Target, the HTH-type transcriptional regulator BetI from Actinomycetes: MSTSNRYDGPVPEQRYHHGDLRRTLLEAARSSIEVDGVDALSLRQLARDAGVSHAAPGRHFRDKQALLDALAEDGFHRLTAALDEVTRGEVATSEEVRRRFDELAGGYVAFALAQPTLLTLMFGLKHAPDARAELIAAGHASMEVTMRVVDAAQRIGAIGPGDPQRIALTAFATFHGVATLASGGLLDGVPASDLVETASEIFWHGLQPTSP

Starting nanobody (VHH): QVQLVESGGGLVQAGGSLRLSCAASGLTSLIILMAWFRRAPGKEREFVAAIERFFGDTYYADSVKGRFTISRDHAKNTVSLQMNSLRPEDTAVYYCAALLEGTIDELKALEVYDYWGQGTRVTVSA

In silico complex, binder last:
Amino acid sequence: MSTSNRYDGPVPEQRYHHGDLRRTLLEAARSSIEVDGVDALSLRQLARDAGVSHAAPGRHFRDKQALLDALAEDGFHRLTAALDEVTRGEVATSEEVRRRFDELAGGYVAFALAQPTLLTLMFGLKHAPDARAELIAAGHASMEVTMRVVDAAQRIGAIGPGDPQRIALTAFATFHGVATLASGGLLDGVPASDLVETASEIFWHGLQPTSP
Amino acid sequence: QVQLVESGGGLVQAGGSLRLSCAASGLTSLIILMAWFRRAPGKEREFVAAIERFFGDTYYADSVKGRFTISRDHAKNTVSLQMNSLRPEDTAVYYCAALLEGTIDELKALEVYDYWGQGTRVTVSA
């Protein structure tokens, strides 16, 4: 049951001529898992809440797992879009690279704090033994944004040499850890934003070129 | 860390329209949701509208639903409030607010917002 503090939660209306019901179901599912958890998610209930027949969802999602897979894939697309948004344009200076790095870290942590259940679902399904190729690719696209920033930083000498994939994965591990601890209430009152700032500072100094 | 600057306030006749803007600067990458609140003369601040960053979900107070529209311009880090069919009771100072670490479930509570603008005054004459 929604609290009285929510007014017209997601208002998914005629966003697309094609896939209106599909998009509506995805938006409702995203809200449902954050409020009631993944186990409570029901295609029939979502259809009822959307005001459509019980048969209508079957045209878009064969079963609950298909809905969850699509939800996870959409989650990665939205994460990638947010990260792309803060990294547009060329960089020319170490200061701008540092800002890009900070913005990637902050954007990831903000996404994870805004959608903790969705985030758990995204990574759980992506790493399942039978994960769909489209979901795996969507997850890789998110990492590629970070790798491009690392590549650019190395090309202008703002950070030292090293394997861009390993550097990007280490950054992910760091900020995923921050987000996970924050979502679990494990920061002992330290604001997540303060920890993001501290972690970014430490990580950046570790990436600096060695003195000649 | 985050600075919020409102603009677009002014004097308008009842039934008219006005568009407010809020520009965010600083460490904006941590923002989860942006909101508008208002404070009418002699009253407390009250929630008006909010927009969530990643999926674009919007939320409205019952008193403005159908008349006000909140939107976000990602390229400019700007949130706008289009106010139509204005009424004298919409007269207030309008404040922009940013949420970084709270839950969206409590978006109407003033204390969950981490940063606030200085406000822009809207006067609706009869």

The site is largely helical. The binder's CDR1 lies along the target stretch from Glu103 to Ala114, CDR2 reaches target Arg30, Arg78 and Phe111, and CDR3 meets target Pro191 to Ser193. Numbering is sequential along each chain and follows no antibody scheme. All structures and outcomes are computed, and none has been tested by experiment. Each mutant is built on and compared with the reference, the best design so far.

The first mutant combines G56E in CDR2 with T103S in CDR3, where neither original residue holds a steady target contact. With these swaps, predicted binding goes up. The new side chains also lack steady contacts, but the pose shifts and binder Ile104 settles against target Ala114, suggesting an indirect benefit. Both swaps enter the reference.

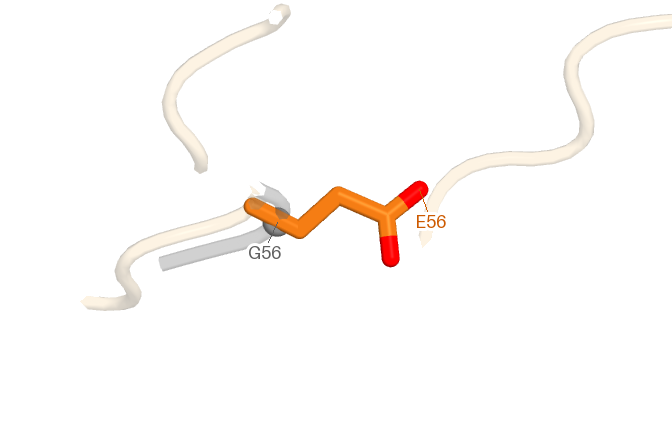
G56E, with the old side chain gray and the new one orange; target residues, blue in other close-ups, are too distant to be drawn. These views use one predicted model apiece and draw its polar contacts as dashes; the text counts only contacts that most of the models share.

L30V and I31Y alter CDR1, where Leu30 rests on target Gly106 and Ser193 and Ile31 grazes target Ala110. The prediction is sharply reduced binding. The new residues keep those partners, but neighboring binder Ile32 loses target Leu113. The loop may sit less snugly, although the contacts hardly account for so large a drop.

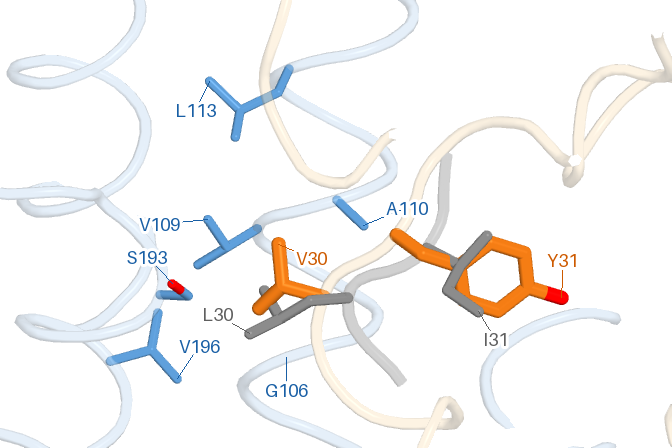
L30V and I31Y beside target Gly106, Ala110, Leu113 and Ser193.

E52D shortens a CDR2 residue that brushes target Ala114 and Gln115, and L100W enlarges a CDR3 residue that brushes target Leu113. This is likely a far poorer binder than the reference. Asp52 has no steady partner, Trp100 meets target Ser193, and binder Lys65 gains a salt bridge to target Glu13. These contacts leave the loss unexplained.

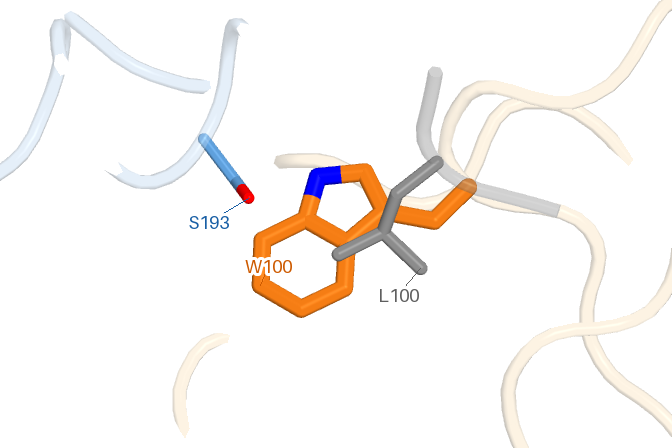
L100W beside target Ser193.

L30N replaces the leucine lying on target Gly106 and Ser193, while F55E replaces a CDR2 ring lodged among target Arg30, Arg78, Phe111, Gln115 and Leu118. The computed verdict is strongly detrimental, and no reliable pose emerges. Making two hydrophobic contacts polar probably costs more than the nearby arginines can repay through charge attraction.

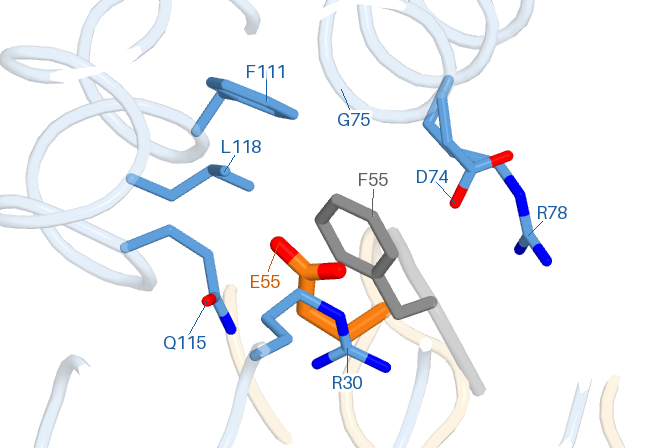
F55E laid onto the earlier pose, among target Arg30, Arg78 and Phe111.

I32V trims the CDR1 side chain covering target Ala110, Leu113 and Ala114, and F55Y adds a hydroxyl to the ring beside target Phe111. Predicted affinity is down. Val32 no longer reaches Leu113, and Tyr55 loses Phe111. Binder Phe54 also gives up its backbone hydrogen bond to target Arg78, and binder Ile104 leaves Ala114. Even conservative swaps appear to disturb the fit here.

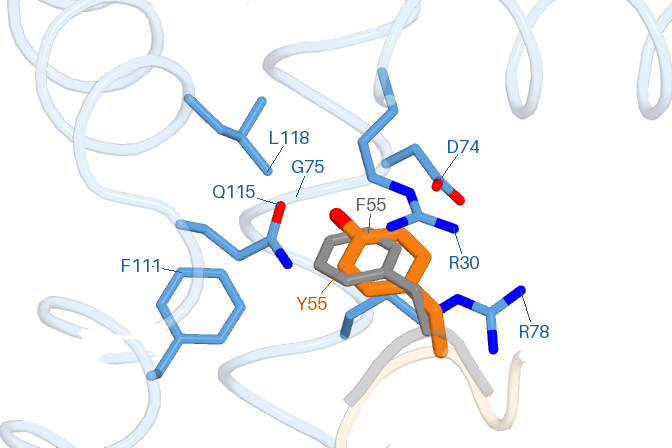
F55Y among target Arg30, Arg78, Phe111 and Leu118.

In CDR2, R53Y replaces a residue that skims target Gly107 and Ala110, and F54H replaces a ring seated on target Ala82, Ala110, Phe111 and Ala114. When both are made, modelled binding falls steeply and the binder cannot be placed with confidence. Histidine may be too polar for this nonpolar patch, though the tyrosine could also contribute.

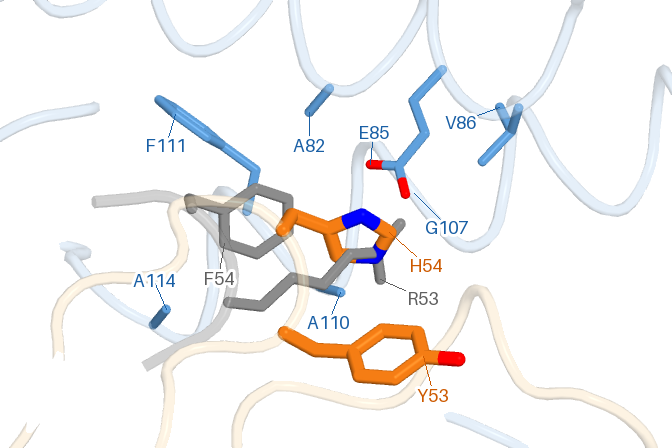
F54H and R53Y near target Ala82, Ala110, Phe111 and Ala114.

I32R and F55L change the binder's contacts with target Leu113 and Phe111, respectively. The predicted call is much weaker binding, without a dependable pose. Arginine would bring charge onto a hydrophobic helix face, and leucine, though nonpolar, lacks the broad flat surface of a ring.

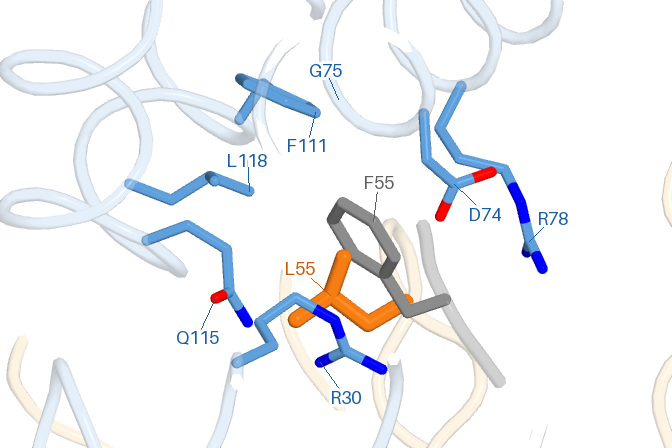
F55L laid onto the earlier pose, near target Arg78, Phe111 and Leu118.

S29Q and L30A fall in CDR1, where Ser29 touches target Glu103 and Gly106 and Leu30 spans target Gly106 and Ser193. The mutant is likely a poorer binder than the reference. Gln29 keeps both partners, but Ala30 only grazes target Gly106 and Ala110, and binder Ile104 leaves target Ala114. Alanine is plausibly too short to bridge the two helices.

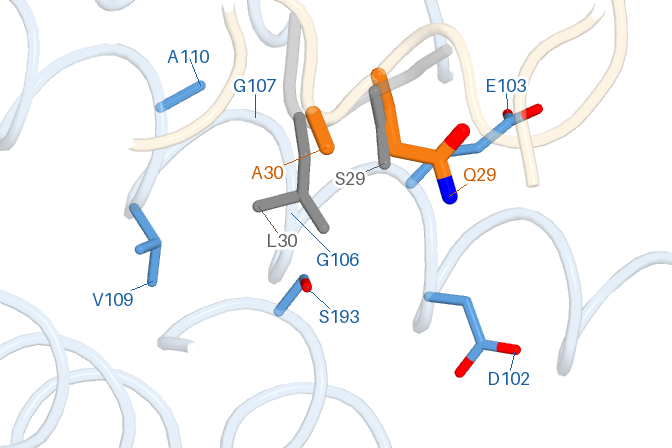
S29Q and L30A beside target Glu103, Gly106, Ala110 and Ser193.

F55I removes the ring next to target Arg78 and Phe111, and I104L reshapes the CDR3 contact with target Ala114. The pair is computed to be highly detrimental and yields no trustworthy pose. A branched aliphatic side chain probably fills the ring's space poorly, although its effect is not isolated.

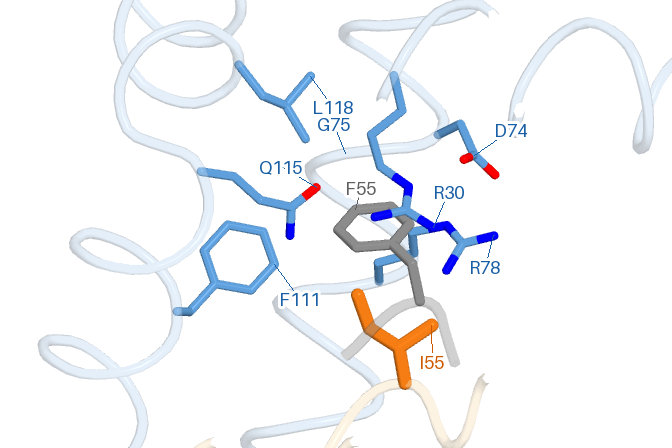
F55I among target Arg30, Arg78, Phe111 and Gln115.

I32F enlarges the residue on target Ala110, Leu113 and Ala114, while F55Q puts an amide where the ring meets target Phe111 and Leu118. Expected affinity is far lower, and the binding geometry is unresolved. Crowding at binder position 32 and lost nonpolar packing at 55 are both plausible causes.

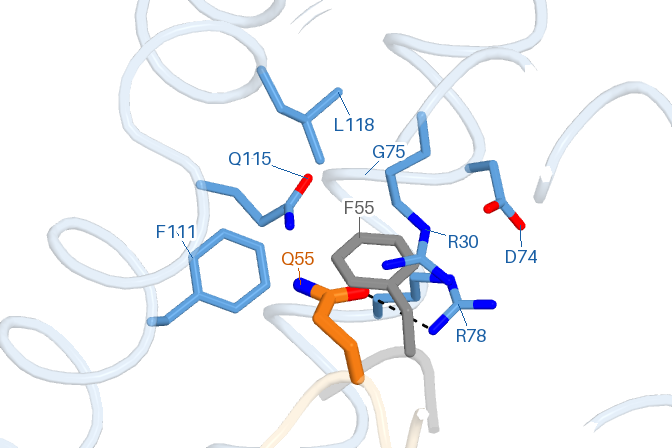
F55Q among target Arg78, Phe111, Gln115 and Leu118.

I32K replaces the same isoleucine, and E101F removes a CDR3 glutamate that touches target Pro191 and hydrogen-bonds to Ser193 and the backbone of Ala192 and Ser193. With these swaps, predicted binding drops markedly. Lys32 retains the isoleucine's partners, while Phe101 lies against target Leu113, Ala192 and Ser193 without the hydrogen bonds. Their loss, or a partly buried lysine charge, may be responsible.

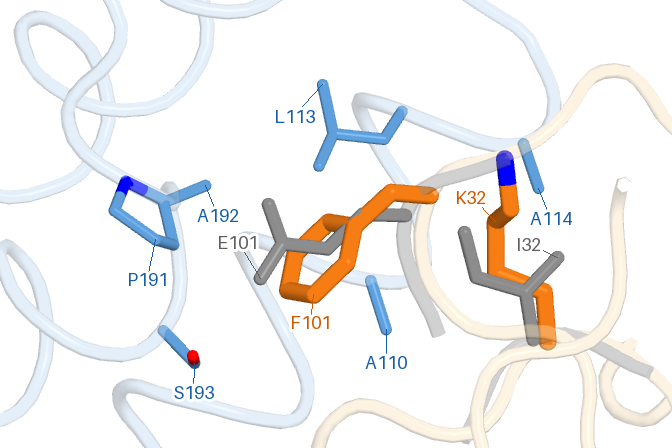
E101F and I32K near target Ala110, Leu113, Ala192 and Ser193.

E101F, again removing the glutamate bonded to target Ala192 and Ser193, is next paired with I32L at the Ala110, Leu113 and Ala114 patch. The prediction is greatly reduced binding. Phe101 spreads as far as target Val109 and Val196, but Leu32 keeps only Ala114, and binder Ser29 and Ile104 lose target Gly106 and Ala114, respectively. Broader packing apparently cannot offset the missing hydrogen bonds and altered CDR1 fit.

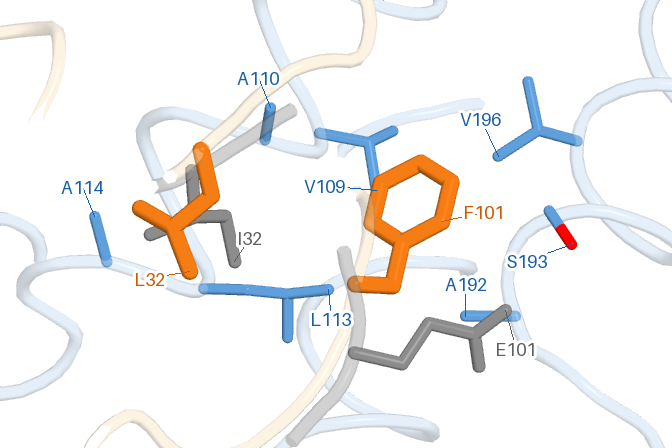
E101F and I32L near target Val109, Ala114, Ser193 and Val196.

I32N and F55E place polar groups where the binder covers target Leu113 and Phe111. The result is likely a much poorer binder than the reference, with no credible pose. Both groups would presumably shed water without finding adequate partners in return.

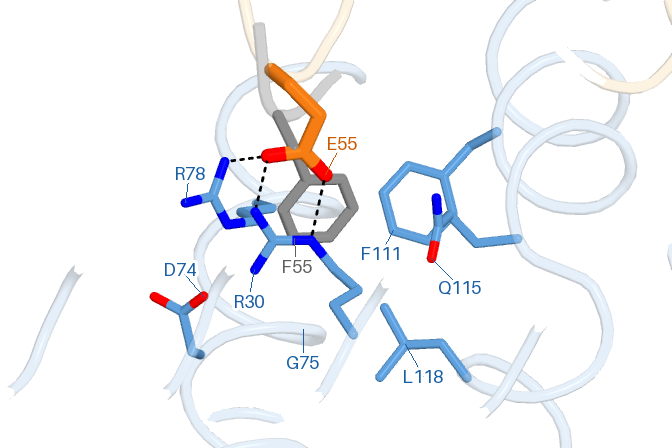
F55E among target Arg30, Asp74, Arg78 and Phe111.

In CDR3, E101D shortens the acid bonded to target Ala192 and Ser193, and D105L replaces an aspartate with no steady contact. The computed verdict is beneficial. Asp101 preserves the hydrogen bonds, Leu105 meets target Tyr7, and binder Lys108 gains target Pro10. A less flexible acid and new packing on the target's N-terminal loop could each help. Both swaps are carried into the reference.

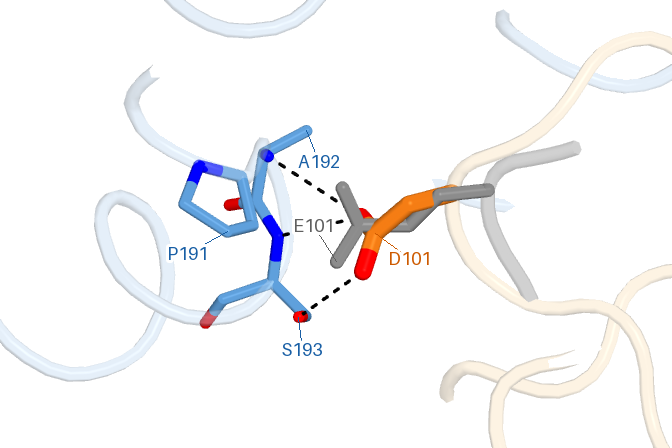
E101D beside target Pro191, Ala192 and Ser193.

F55E and T58H alter CDR2, where Phe55 now supplements its packing with a backbone hydrogen bond to target Arg15, and Thr58 pairs backbone to backbone with target Glu13. Predicted affinity is sharply down, and the pose is uncertain. Loss of the ring is the likelier cause, given the earlier mutants at position 55.

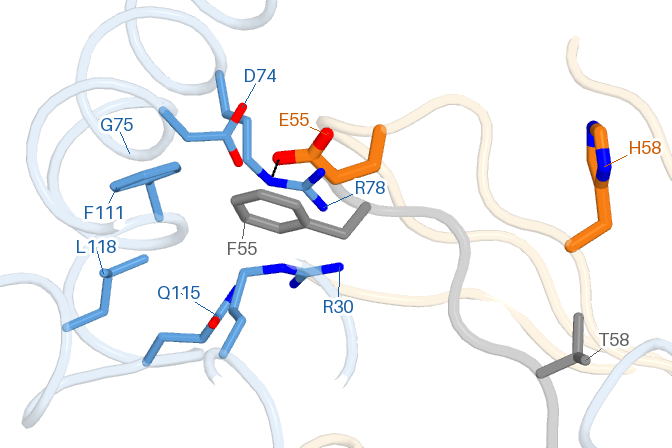
F55E and T58H, with target Arg30, Arg78 and Phe111.

L105R replaces the leucine on target Tyr7, and A109G changes a CDR3 alanine with no steady partner. When both are made, predicted binding stays about the same, and the reference is retained. Arg105 still touches Tyr7, perhaps through its long aliphatic stem, while binder Lys108 loses target Pro10.

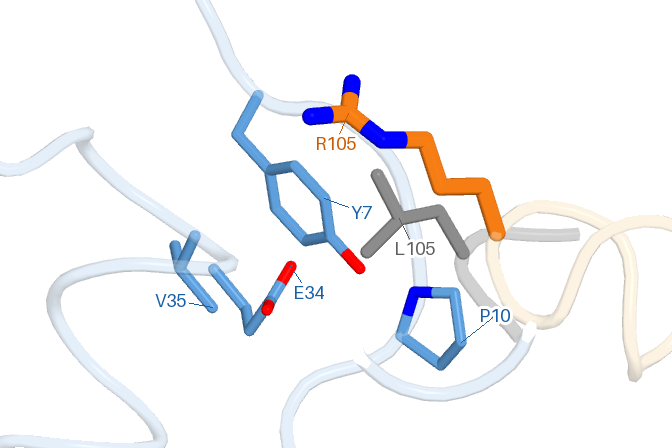
L105R near target Tyr7, Pro10, Glu34 and Val35.

F55K replaces the ring beside target Arg30 and Arg78, and D101I removes the acid bonded to target Ala192 and Ser193. The predicted call is severely reduced binding, with no reliable placement. Lysine would probably be repelled by the arginines, and an isoleucine side chain cannot accept hydrogen bonds.

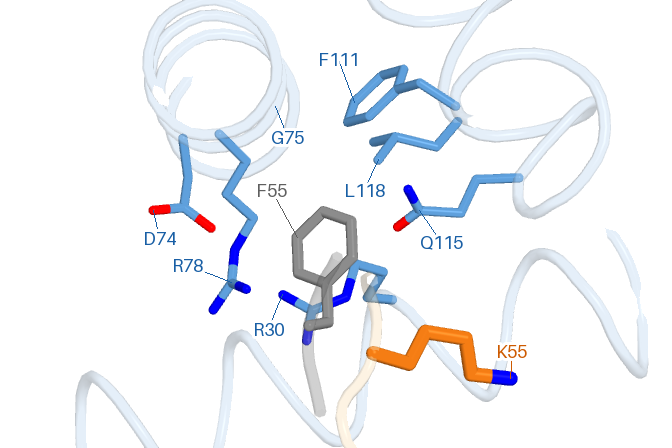
F55K among target Arg30, Asp74, Arg78 and Phe111.

In CDR2, D57V replaces an aspartate salt-bridged to target Arg15 and Arg30, and Y59V replaces a tyrosine lying along target Pro10, Val11 and Pro12. This is likely a far poorer binder than the reference. Val57 scarcely reaches Arg30, and Val59 has no steady contact. Binder Phe55 loses its bond to Arg15, and binder Thr58 and Tyr60 release target Glu13, suggesting that CDR2's hold on the N-terminal loop unravels.

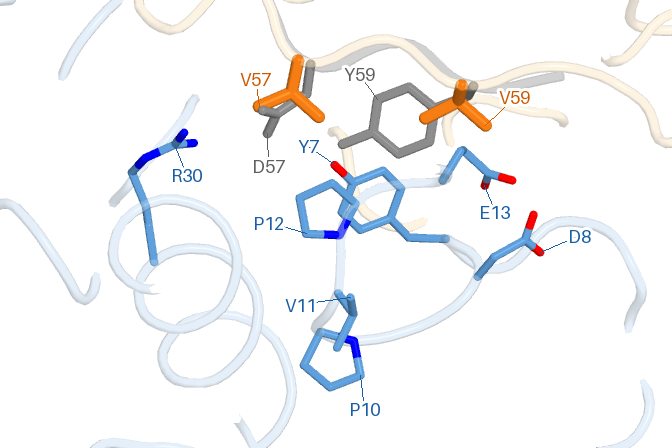
Y59V and D57V near target Pro10, Val11, Pro12, Glu13 and Arg30.

The best design carries G56E, E101D, T103S and D105L. It is predicted to bind far better than the start, and its interface is modelled with confidence.

Final nanobody: QVQLVESGGGLVQAGGSLRLSCAASGLTSLIILMAWFRRAPGKEREFVAAIERFFEDTYYADSVKGRFTISRDHAKNTVSLQMNSLRPEDTAVYYCAALLDGSILELKALEVYDYWGQGTRVTVSA

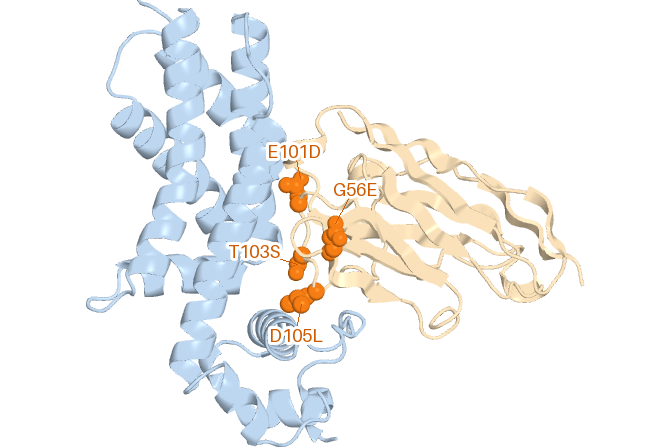
The final complex, with the target pale blue, the binder pale orange and side chains that differ from the start as orange spheres.

The predictions favor a closely fitted hydrophobic center, although every swap comes paired and individual roles are therefore inferred. Binder Phe54 and Phe55 flank target Phe111, Ile32 covers target Ala110, Leu113 and Ala114, and Leu30 reaches from target Gly106 to Ser193 and Val196. Around this center they favor an acid at binder position 101, aspartate in the best design, to hydrogen-bond with target Ala192 and Ser193. They also favor binder Asp57 against target Arg15 and Arg30, Tyr59 along target Pro10 to Pro12, and a side chain at 105, leucine or arginine, that reaches target Tyr7.

The predictions disfavor polar, charged or reshaped side chains in the center, where even tyrosine at 55 with valine at 32 fares worse, and they disfavor trading the acids at 57 and 101 for hydrophobic residues. The predicted gains come from mutants that preserve this chemistry while changing residues at its edges.